Designing a minibinder against a Ppx/GppA phosphatase domain

A surface that mixes oily side chains with charged ones poses a chemical problem: a binder must cover the nonpolar parts without stranding charges away from water or a partner. The site considered here, on a Ppx/GppA phosphatase N-terminal domain-containing protein from Ignavibacteriales, offered such a mixture. All structures and binding outcomes below are predictions, with no experimental measurements behind them.

Target sequence: MENINSKRRRRAWISFLGAIIPEYQTDNSLLIDIGGGSTEVVFGNSKNIDFRRSLQLGVVSLKELFFSSNESLSNSSIEHARKHIVSKLSEIQETIPADTRTLAVAGTPTTLSAIINNVKNYSNELVNNTILKSEQVAGVCTQLQQMTPKEIRTSYGKIVEGREDLLVGGCLILEEFMKYFKINEVIVNTRGLRYGAIYDYLIKNNLYAINN

Starting binder sequence: MEELKKIFKKYPELRPFEKKIIKLFEEREKAKDPDTAFELYMAILDVLDEYRKKDKRAIAKFYLQLVKLDGKMTIKQSEIAEERLLESIERLEQ

In silico complex, binder last:
């Protein structure tokens, strides 16, 4: 058993726990966790995981494959990136019920929410539990594709710091994910890994009970 | 603050540190500026890491109270804090 695969499965579980406890424990939820080298997709609830997948798809790996030049983002590079994303998403053959609550965690959905909602006085509190509709994600994705990383930083300020060159890839992943599963909106969740890691420890040590 | 006091009551070996921890949590809760909020969040983690060997179960409960004060930091600051917290929790599991 590979330690890398075990760590990715544990990360997916931890991220999922953090996103659903305490509010969403009983009904099934779909989670996407967009990372640097991998994207985790989990479907289930606090008692039962129907499936979990770790895709070799992330904002850093996308940049390295398709956006390595900082001078231009060609339509060809974007189209190749979209095809790559769809290819990775197609590894998930399970169907998802209509109207499934969908949670998006990690830096990409958080940053996109801040952009879309014109967060001027940055606060992580303003972003948690915000809803991103599929047309909003598509719109900001188109907008970012037309900007250099420097223009992104200038336009959005500190909320994009450290992600200026990764946002296009992250936005494309989220957009294609929503298309693939026919998702009309996602709830941005900022609790993810840190809450999940704590709850996992507490549950394992009988310090927290999973109940309705 | 009631949850913090409950933890110190249940784990009396941590009472010598009660004033320091409560003061940091109170200052973090009141912080309005992102840099101050980040520095206090990291200071709380440093203190909790220092005492984790005394009682890992108590420290995990303090981590839960700390993450309830998330916010008021930039996205980058929040990511740094998250990574540091994950490292601290990993050490509890060892």
């Amino acid at each position: 058993m590979e330690n890398i695969n075990s760590k990715r499965r544990r990360r997916a579980w931890i991220s999922f726990l953090g996103a659903i406890i305490p509010e969403y424990q009983t009904d099934n939820s779909l989670l996407i966790d967009i990372g640097g080298g991998s994207t985790e997709v989990v479907f289930g609830n606090s008692k039962n995981i129907d499936f979990r997948r770790s895709l070799q798809l992330g904002v850093v790996s996308l940049k390295e494959l398709f956006f390595s030049s900082n001078e231009s983002l060609s339509n060809s590079s974007i189209e190749h990136a979209r095809k790559h994303i769809v290819s990775k998403l197609s590894e998930i053959q399970e169907t998802i019920p209509a109207d499934t609550r969908t949670l998006a965690v990690a830096g990409t959905p958080t940053t996109l929410s801040a952009i879309i909602n014109n967060v001027k006085n940055y606060s992580n509190e303003l972003v948690n539990n915000t809803i991103l509709k599929s047309e909003q994600v598509a719109g900001v994705c188109t907008q970012l594709q037309q900007m250099t990383p420097k223009e992104i930083r200038t336009s959005y300020g500190k909320i994009v710091e450290g992600r200026e060159d990764l946002l296009v890839g992250g936005c494309l992943i989220l957009e294609e994910f929503m298309k693939y599963f026919k998702i009309n909106e996602v709830i941005v969740n900022t609790r993810g890994l840190r809450y999940g890691a704590i709850y996992d420890y507490l549950i394992k040590n009988n310090l927290y009970a999973i109940n309705n | 603050m009631e949850e913090l006091k409950k933890i110190f009551k249940k784990y009396p070996e941590l009472r010598p540190f009660e004033k320091k921890i409560i003061k940091l949590f109170e200052e973090r809760e009141k912080a309005k500026d992102p840099d101050t909020a980040f520095e206090l969040y990291m200071a709380i983690l440093d203190v909790l890491d220092e005492y984790r060997k005394k009682d890992k179960r108590a420290i995990a409960k303090f981590y839960l109270q700390l993450v309830k004060l998330d916010g008021k930091m930039t996205i980058k600051q929040s990511e740094i804090a998250e990574e540091r917290l994950l490292e601290s929790i990993e050490r509890l599991e060892q």

The 94-residue binder faced the target mainly with helices 4 and 5. Each round made one mutation in the binder and compared the result with the reference, the best design up to that point.

Round 1 made Y63L in helix 4, where the tyrosine rested against target I198. The variant outperformed the starting design in silico and became the reference. Leucine kept that contact, while binder L64 reached target Y195 and binder L85 reached I198. The smaller side chain may have let its neighbours settle closer.

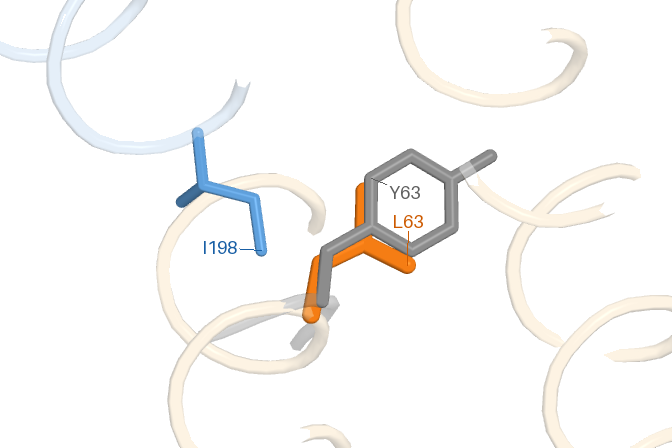
Y63L beside target I198, with the old side chain gray, the new one orange and target residues blue. In every panel, a dashed line is a polar contact in that particular model; the text goes by what most predictions agree on, which may be fewer bonds.

Round 2 tried L64A at the next position, whose leucine lay against target Y195, I198 and Y199. This was predicted to destabilize the complex. Alanine only grazed target I198 and L202, and binder L85 lost I198. A methyl group was probably too short to cover the patch.

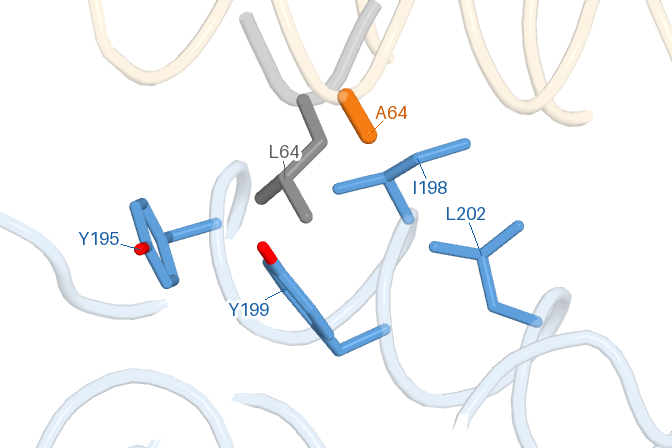
L64A with target Y195, I198, Y199 and L202.

In round 3, L64R replaced the same leucine on that three-residue patch. The mutation was predicted to be harmless, and the reference stayed. Arginine leaned on target L202 and hydrogen-bonded to the backbone of target L207. Its long, polar-tipped chain apparently traded the old contacts for others of similar worth.

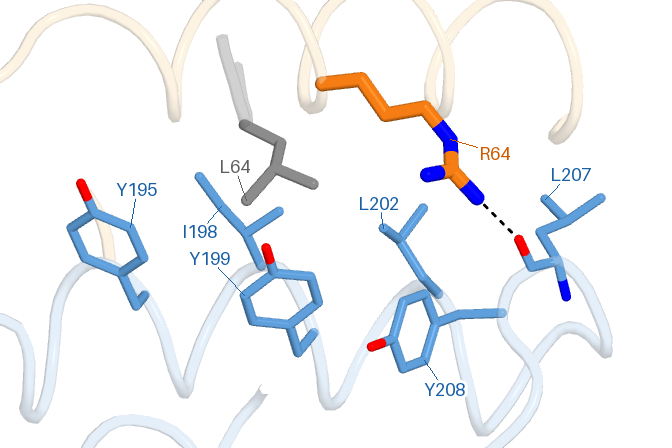
L64R with target Y195, I198, Y199, L202 and L207.

Round 4 introduced M73Y in the loop between helices 4 and 5, where methionine brushed target Y122. The variant was a far poorer predicted binder and could not be placed reliably on the target. A rigid ring may not fit where a flexible chain did, though no contacts could confirm this.

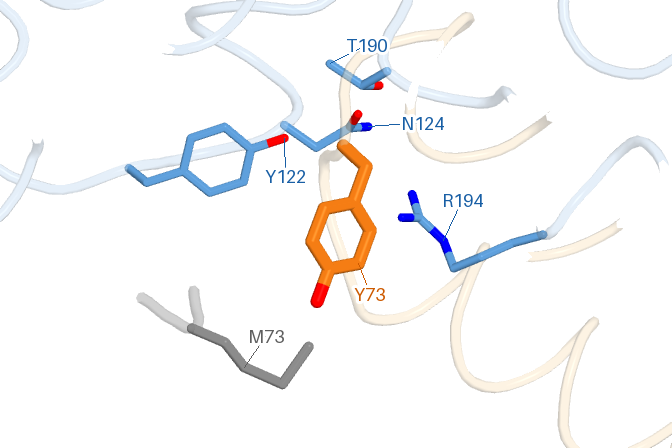
M73Y laid onto the reference pose, near target Y122, N124 and R194.

Round 5 tested L92E in helix 5, at a leucine touching target Y201. Binding was predicted to diminish. Glutamate still met Y201, but contacts shifted elsewhere, with binder L64 leaving target Y195 and I198. A carboxylate is probably a poorer partner than leucine for an aromatic ring.

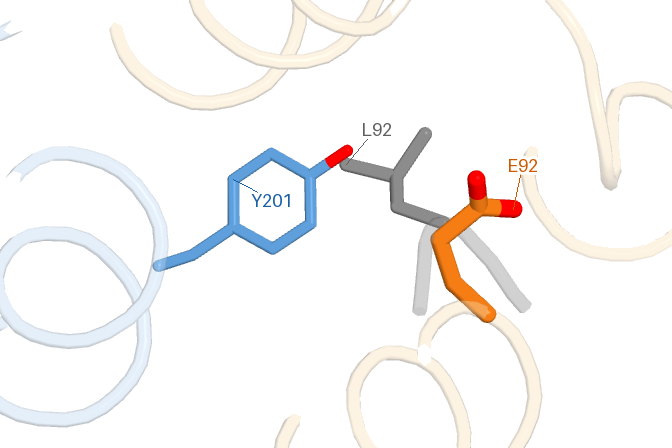
L92E beside target Y201.

L86D, in round 6, changed a helix 5 leucine in light contact with target L193 and A197. It was predicted to be very harmful, and no dependable binding arrangement emerged. Aspartate favors helices less than leucine does and would bring charge to a nonpolar spot; either could have contributed.

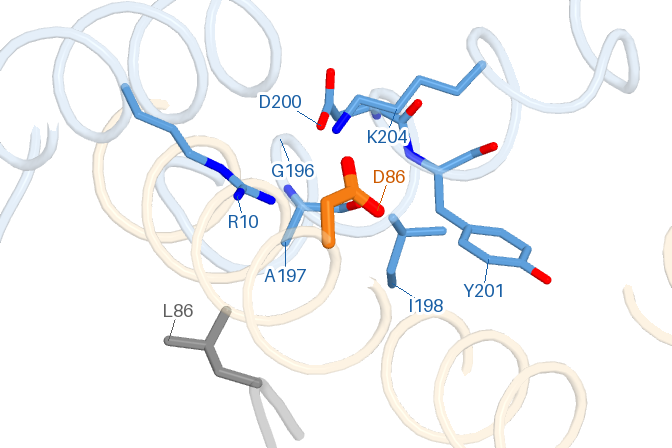
L86D laid onto the reference pose, near target A197, I198 and D200.

Round 7 made K76N in helix 5, where lysine skimmed target E161. The variant underperformed badly in silico, leaving its placement uncertain. So slight a contact does not explain the loss, although removing a positive charge near a glutamate might have mattered.

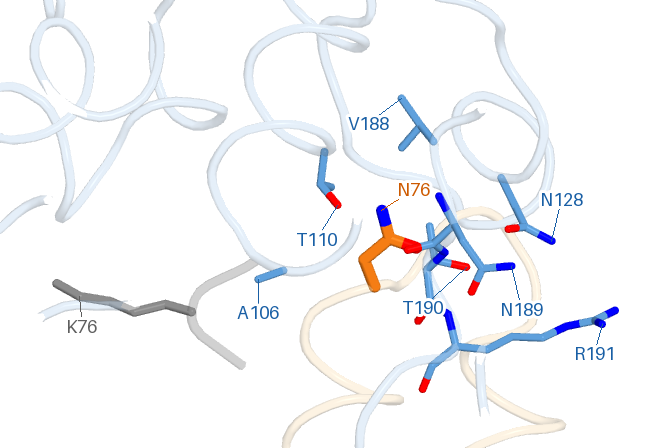
K76N laid onto the reference pose, near target T110, N128 and R191.

Round 8 brought I89F to a helix 5 isoleucine nestled against target A197 and I198. The mutation was predicted to destabilize the complex severely. Phenylalanine kept both contacts and added target Y201, but binder E93 lost Y201 and binder L64 lost target Y195. The ring may have wedged its neighbours away.

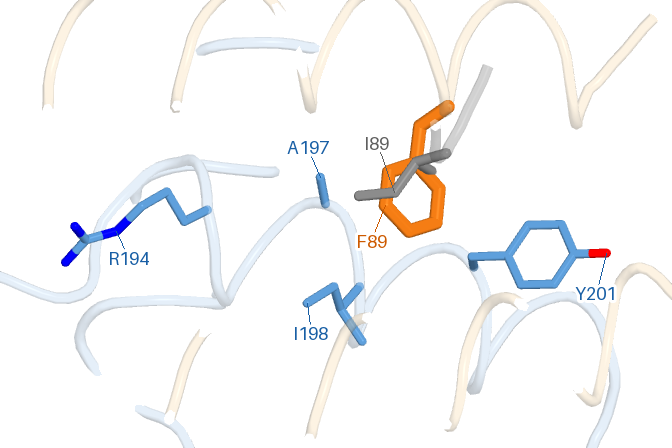
I89F with target A197, I198 and Y201.

Round 9 applied L63I to the leucine lying on target I198. Predicted binding was essentially unchanged, so the reference was retained. Isoleucine also touched I198, although binder L64, V67 and L85 each lost a contact. Either of these similarly sized aliphatic residues seemed able to serve.

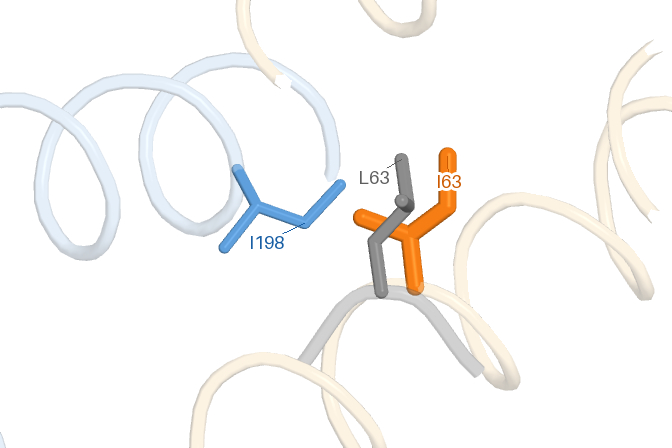
L63I beside target I198.

Round 10 examined I75L in helix 5, where isoleucine met target Y122 and I159. The variant performed about as well in silico and was not adopted. Leucine held Y122 but not I159, suggesting some tolerance for different nonpolar shapes.

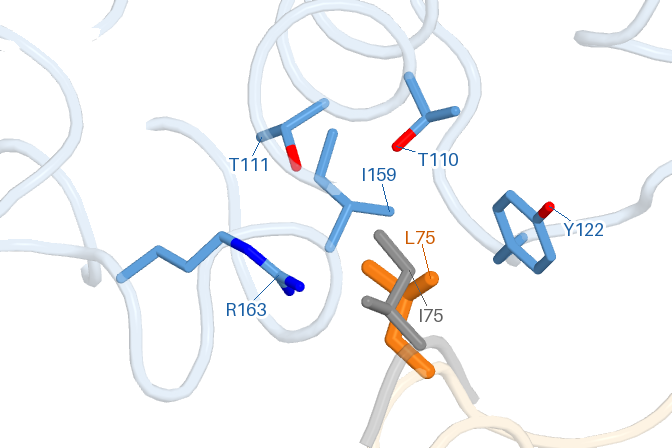
I75L with target T110, Y122 and I159.

In round 11, L85E altered a helix 5 leucine bridging target R194 and I198. Binding was predicted to diminish sharply, and the complex could not be modelled with confidence. Glutamate might in principle pair with R194, but losing nonpolar cover over I198 probably counted for more.

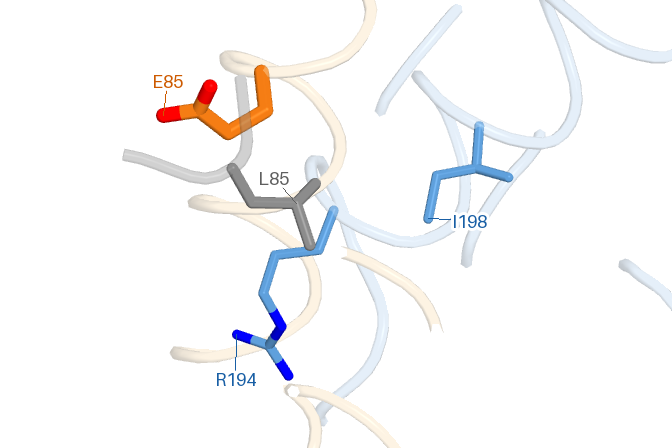
L85E laid onto the reference pose, near target R194 and I198.

Round 12 moved to helix 3 with Y41Q, at a tyrosine that only just reached target R194. The result was a poorer predicted binder. Glutamine hydrogen-bonded to the R194 backbone, but the binder sat differently on the target. The new bond apparently did not compensate for that rearrangement.

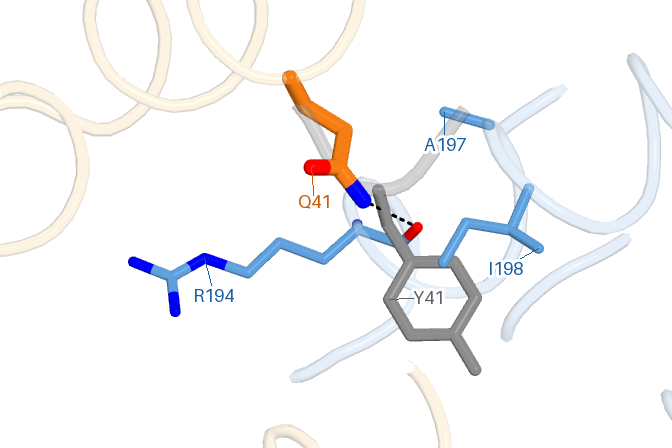
Y41Q with the old binder laid onto the new pose, near target R194, A197 and I198.

Round 13 made V67L in helix 4, where valine touched target R194, Y195 and I198 and had a backbone hydrogen bond to Y195. It was predicted to boost binding and joined Y63L in the reference. Leucine covered target Y195, I198 and Y199, while binder L64 withdrew from Y195 and I198. Binder K56 and I59 also gained target N205 and Y201, respectively. The longer side chain seemed to take over the patch from L64.

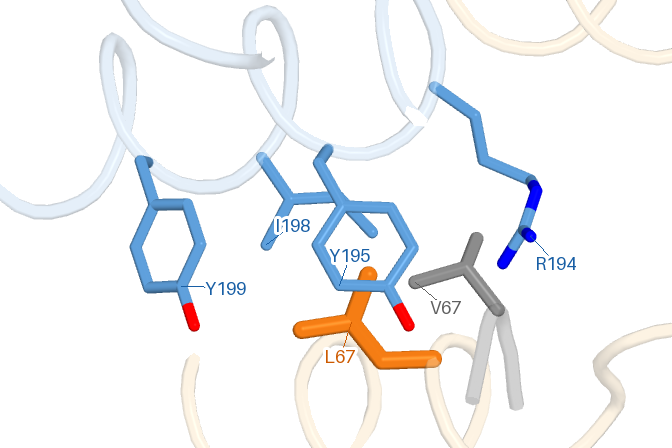
V67L with target R194, Y195, I198 and Y199.

Round 14 tried L85F at the leucine spanning target R194 and I198. The variant fell far below the reference in silico. Phenylalanine kept both contacts, but binder I75 lost target T110 and Y122, perhaps because the extra bulk displaced helix 5. Together with L85E, this suggested that both size and nonpolar character mattered here.

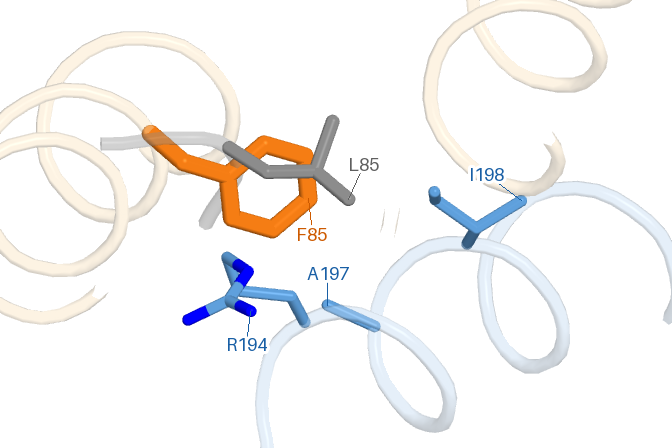
L85F with target R194, A197 and I198.

Round 15 introduced E79W in helix 5, whose glutamate formed a salt bridge with target R163. This was predicted to be harmful. Tryptophan made only glancing contact with R163, and binder R57 and I75 lost target L207 and T110, respectively. The ring apparently could not substitute for the charge pair.

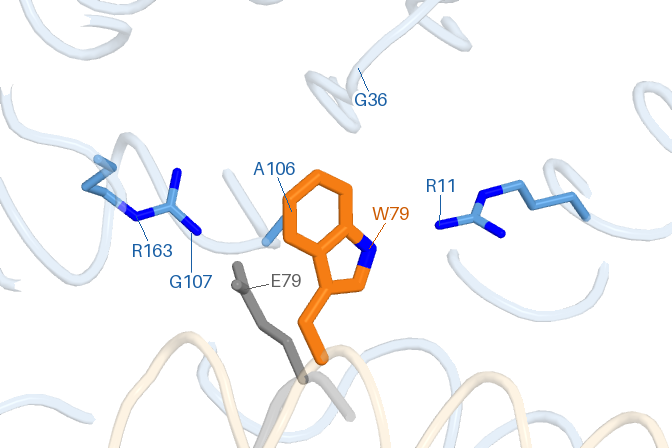
E79W with target A106, G107 and R163.

In round 16, E79R replaced the same partner of target R163. It was predicted to destabilize the complex. Two positive charges now sat close together, although binder L86 gained target L193. Both mutations at this position removed the salt bridge, the likeliest shared cause.

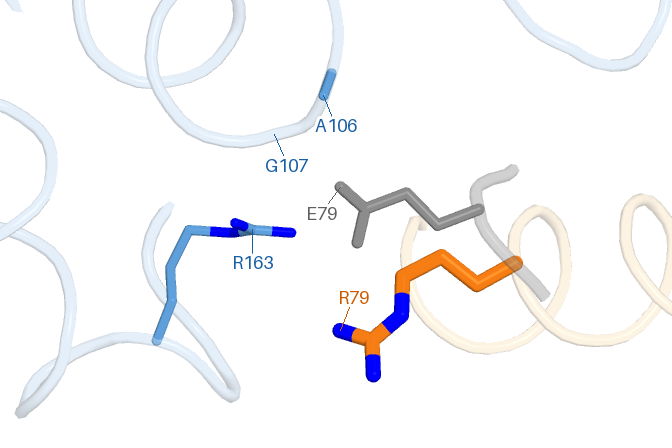
E79R with target A106, G107 and R163.

Round 17 tested L64D, at a leucine that by now merely brushed target L202. The variant was a better predicted binder and became the reference. Aspartate touched L202 just as lightly, and binder R57 lost target L207, so the contacts did not explain the gain. With L67 covering the nonpolar patch, position 64 may have been free to carry a water-loving group, whereas L64A had been tried while this position still covered the patch itself.

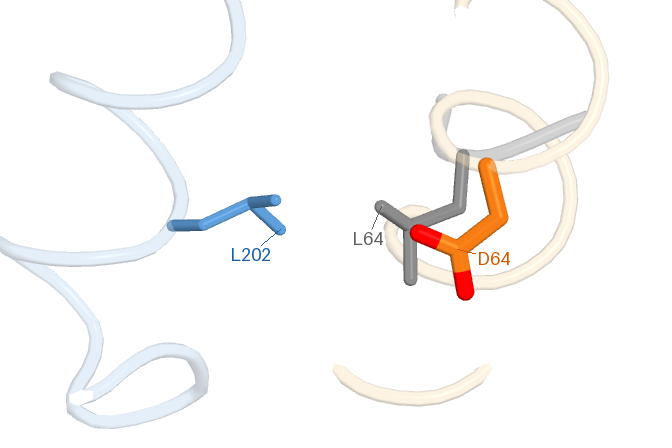
L64D beside target L202.

Round 18 made E82Y in helix 5, where glutamate lay against target L193 and R194 and formed a salt bridge with the latter. The mutation was predicted to be highly harmful. Tyrosine touched both residues but could not form the bridge, and backbone hydrogen bonds from binder D70, G71 and M73 to target N124 and E125 disappeared. Lost charge pairing and added bulk may together have unseated the turn between the helices.

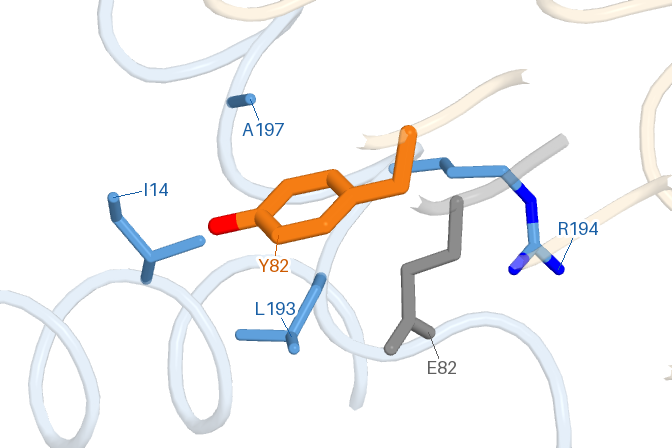
E82Y with target L193, R194 and A197.

The best design overall carried Y63L+L64D+V67L. It far outperformed the starting design in silico, and its interface was predicted with confidence.

Final binder sequence: MEELKKIFKKYPELRPFEKKIIKLFEEREKAKDPDTAFELYMAILDVLDEYRKKDKRAIAKFLDQLLKLDGKMTIKQSEIAEERLLESIERLEQ

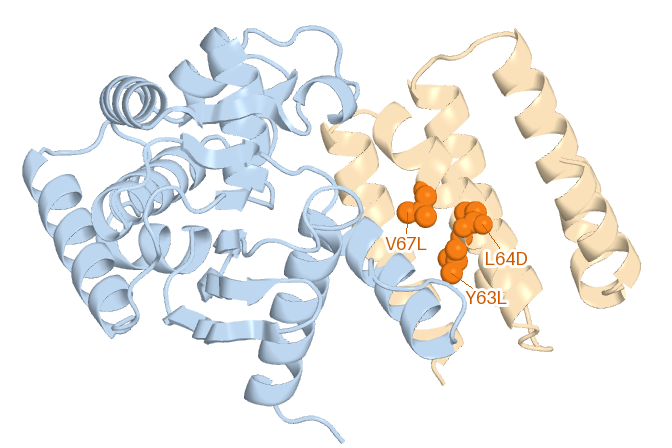
The whole final complex, with the target pale blue, the binder pale orange and side chains that differ from the start as orange spheres.

The predictions favor a binder that covers the target's nonpolar strip with medium-sized aliphatic side chains. That means leucine or isoleucine at binder position 63 against target I198, leucine at 67 across Y195, I198 and Y199, and L85, L86, I89 and L92 along the stretch from target L193 to Y201. Binder position 75 accepts isoleucine or leucine. With L67 in place, position 64 favors aspartate over leucine.

Around that strip, the predictions favor acidic partners for the target's arginines: binder E79 for R163, and binder E82 for R194, which also pairs with binder D70, a position never varied. They also favor keeping binder Y41, M73 and K76 despite their light contacts, and preserving the backbone hydrogen bonds to target N124 and E125. They argue against acids at binder positions 85, 86 and 92, a positive charge at 79, and new aromatic rings at 73, 79, 82, 85 and 89.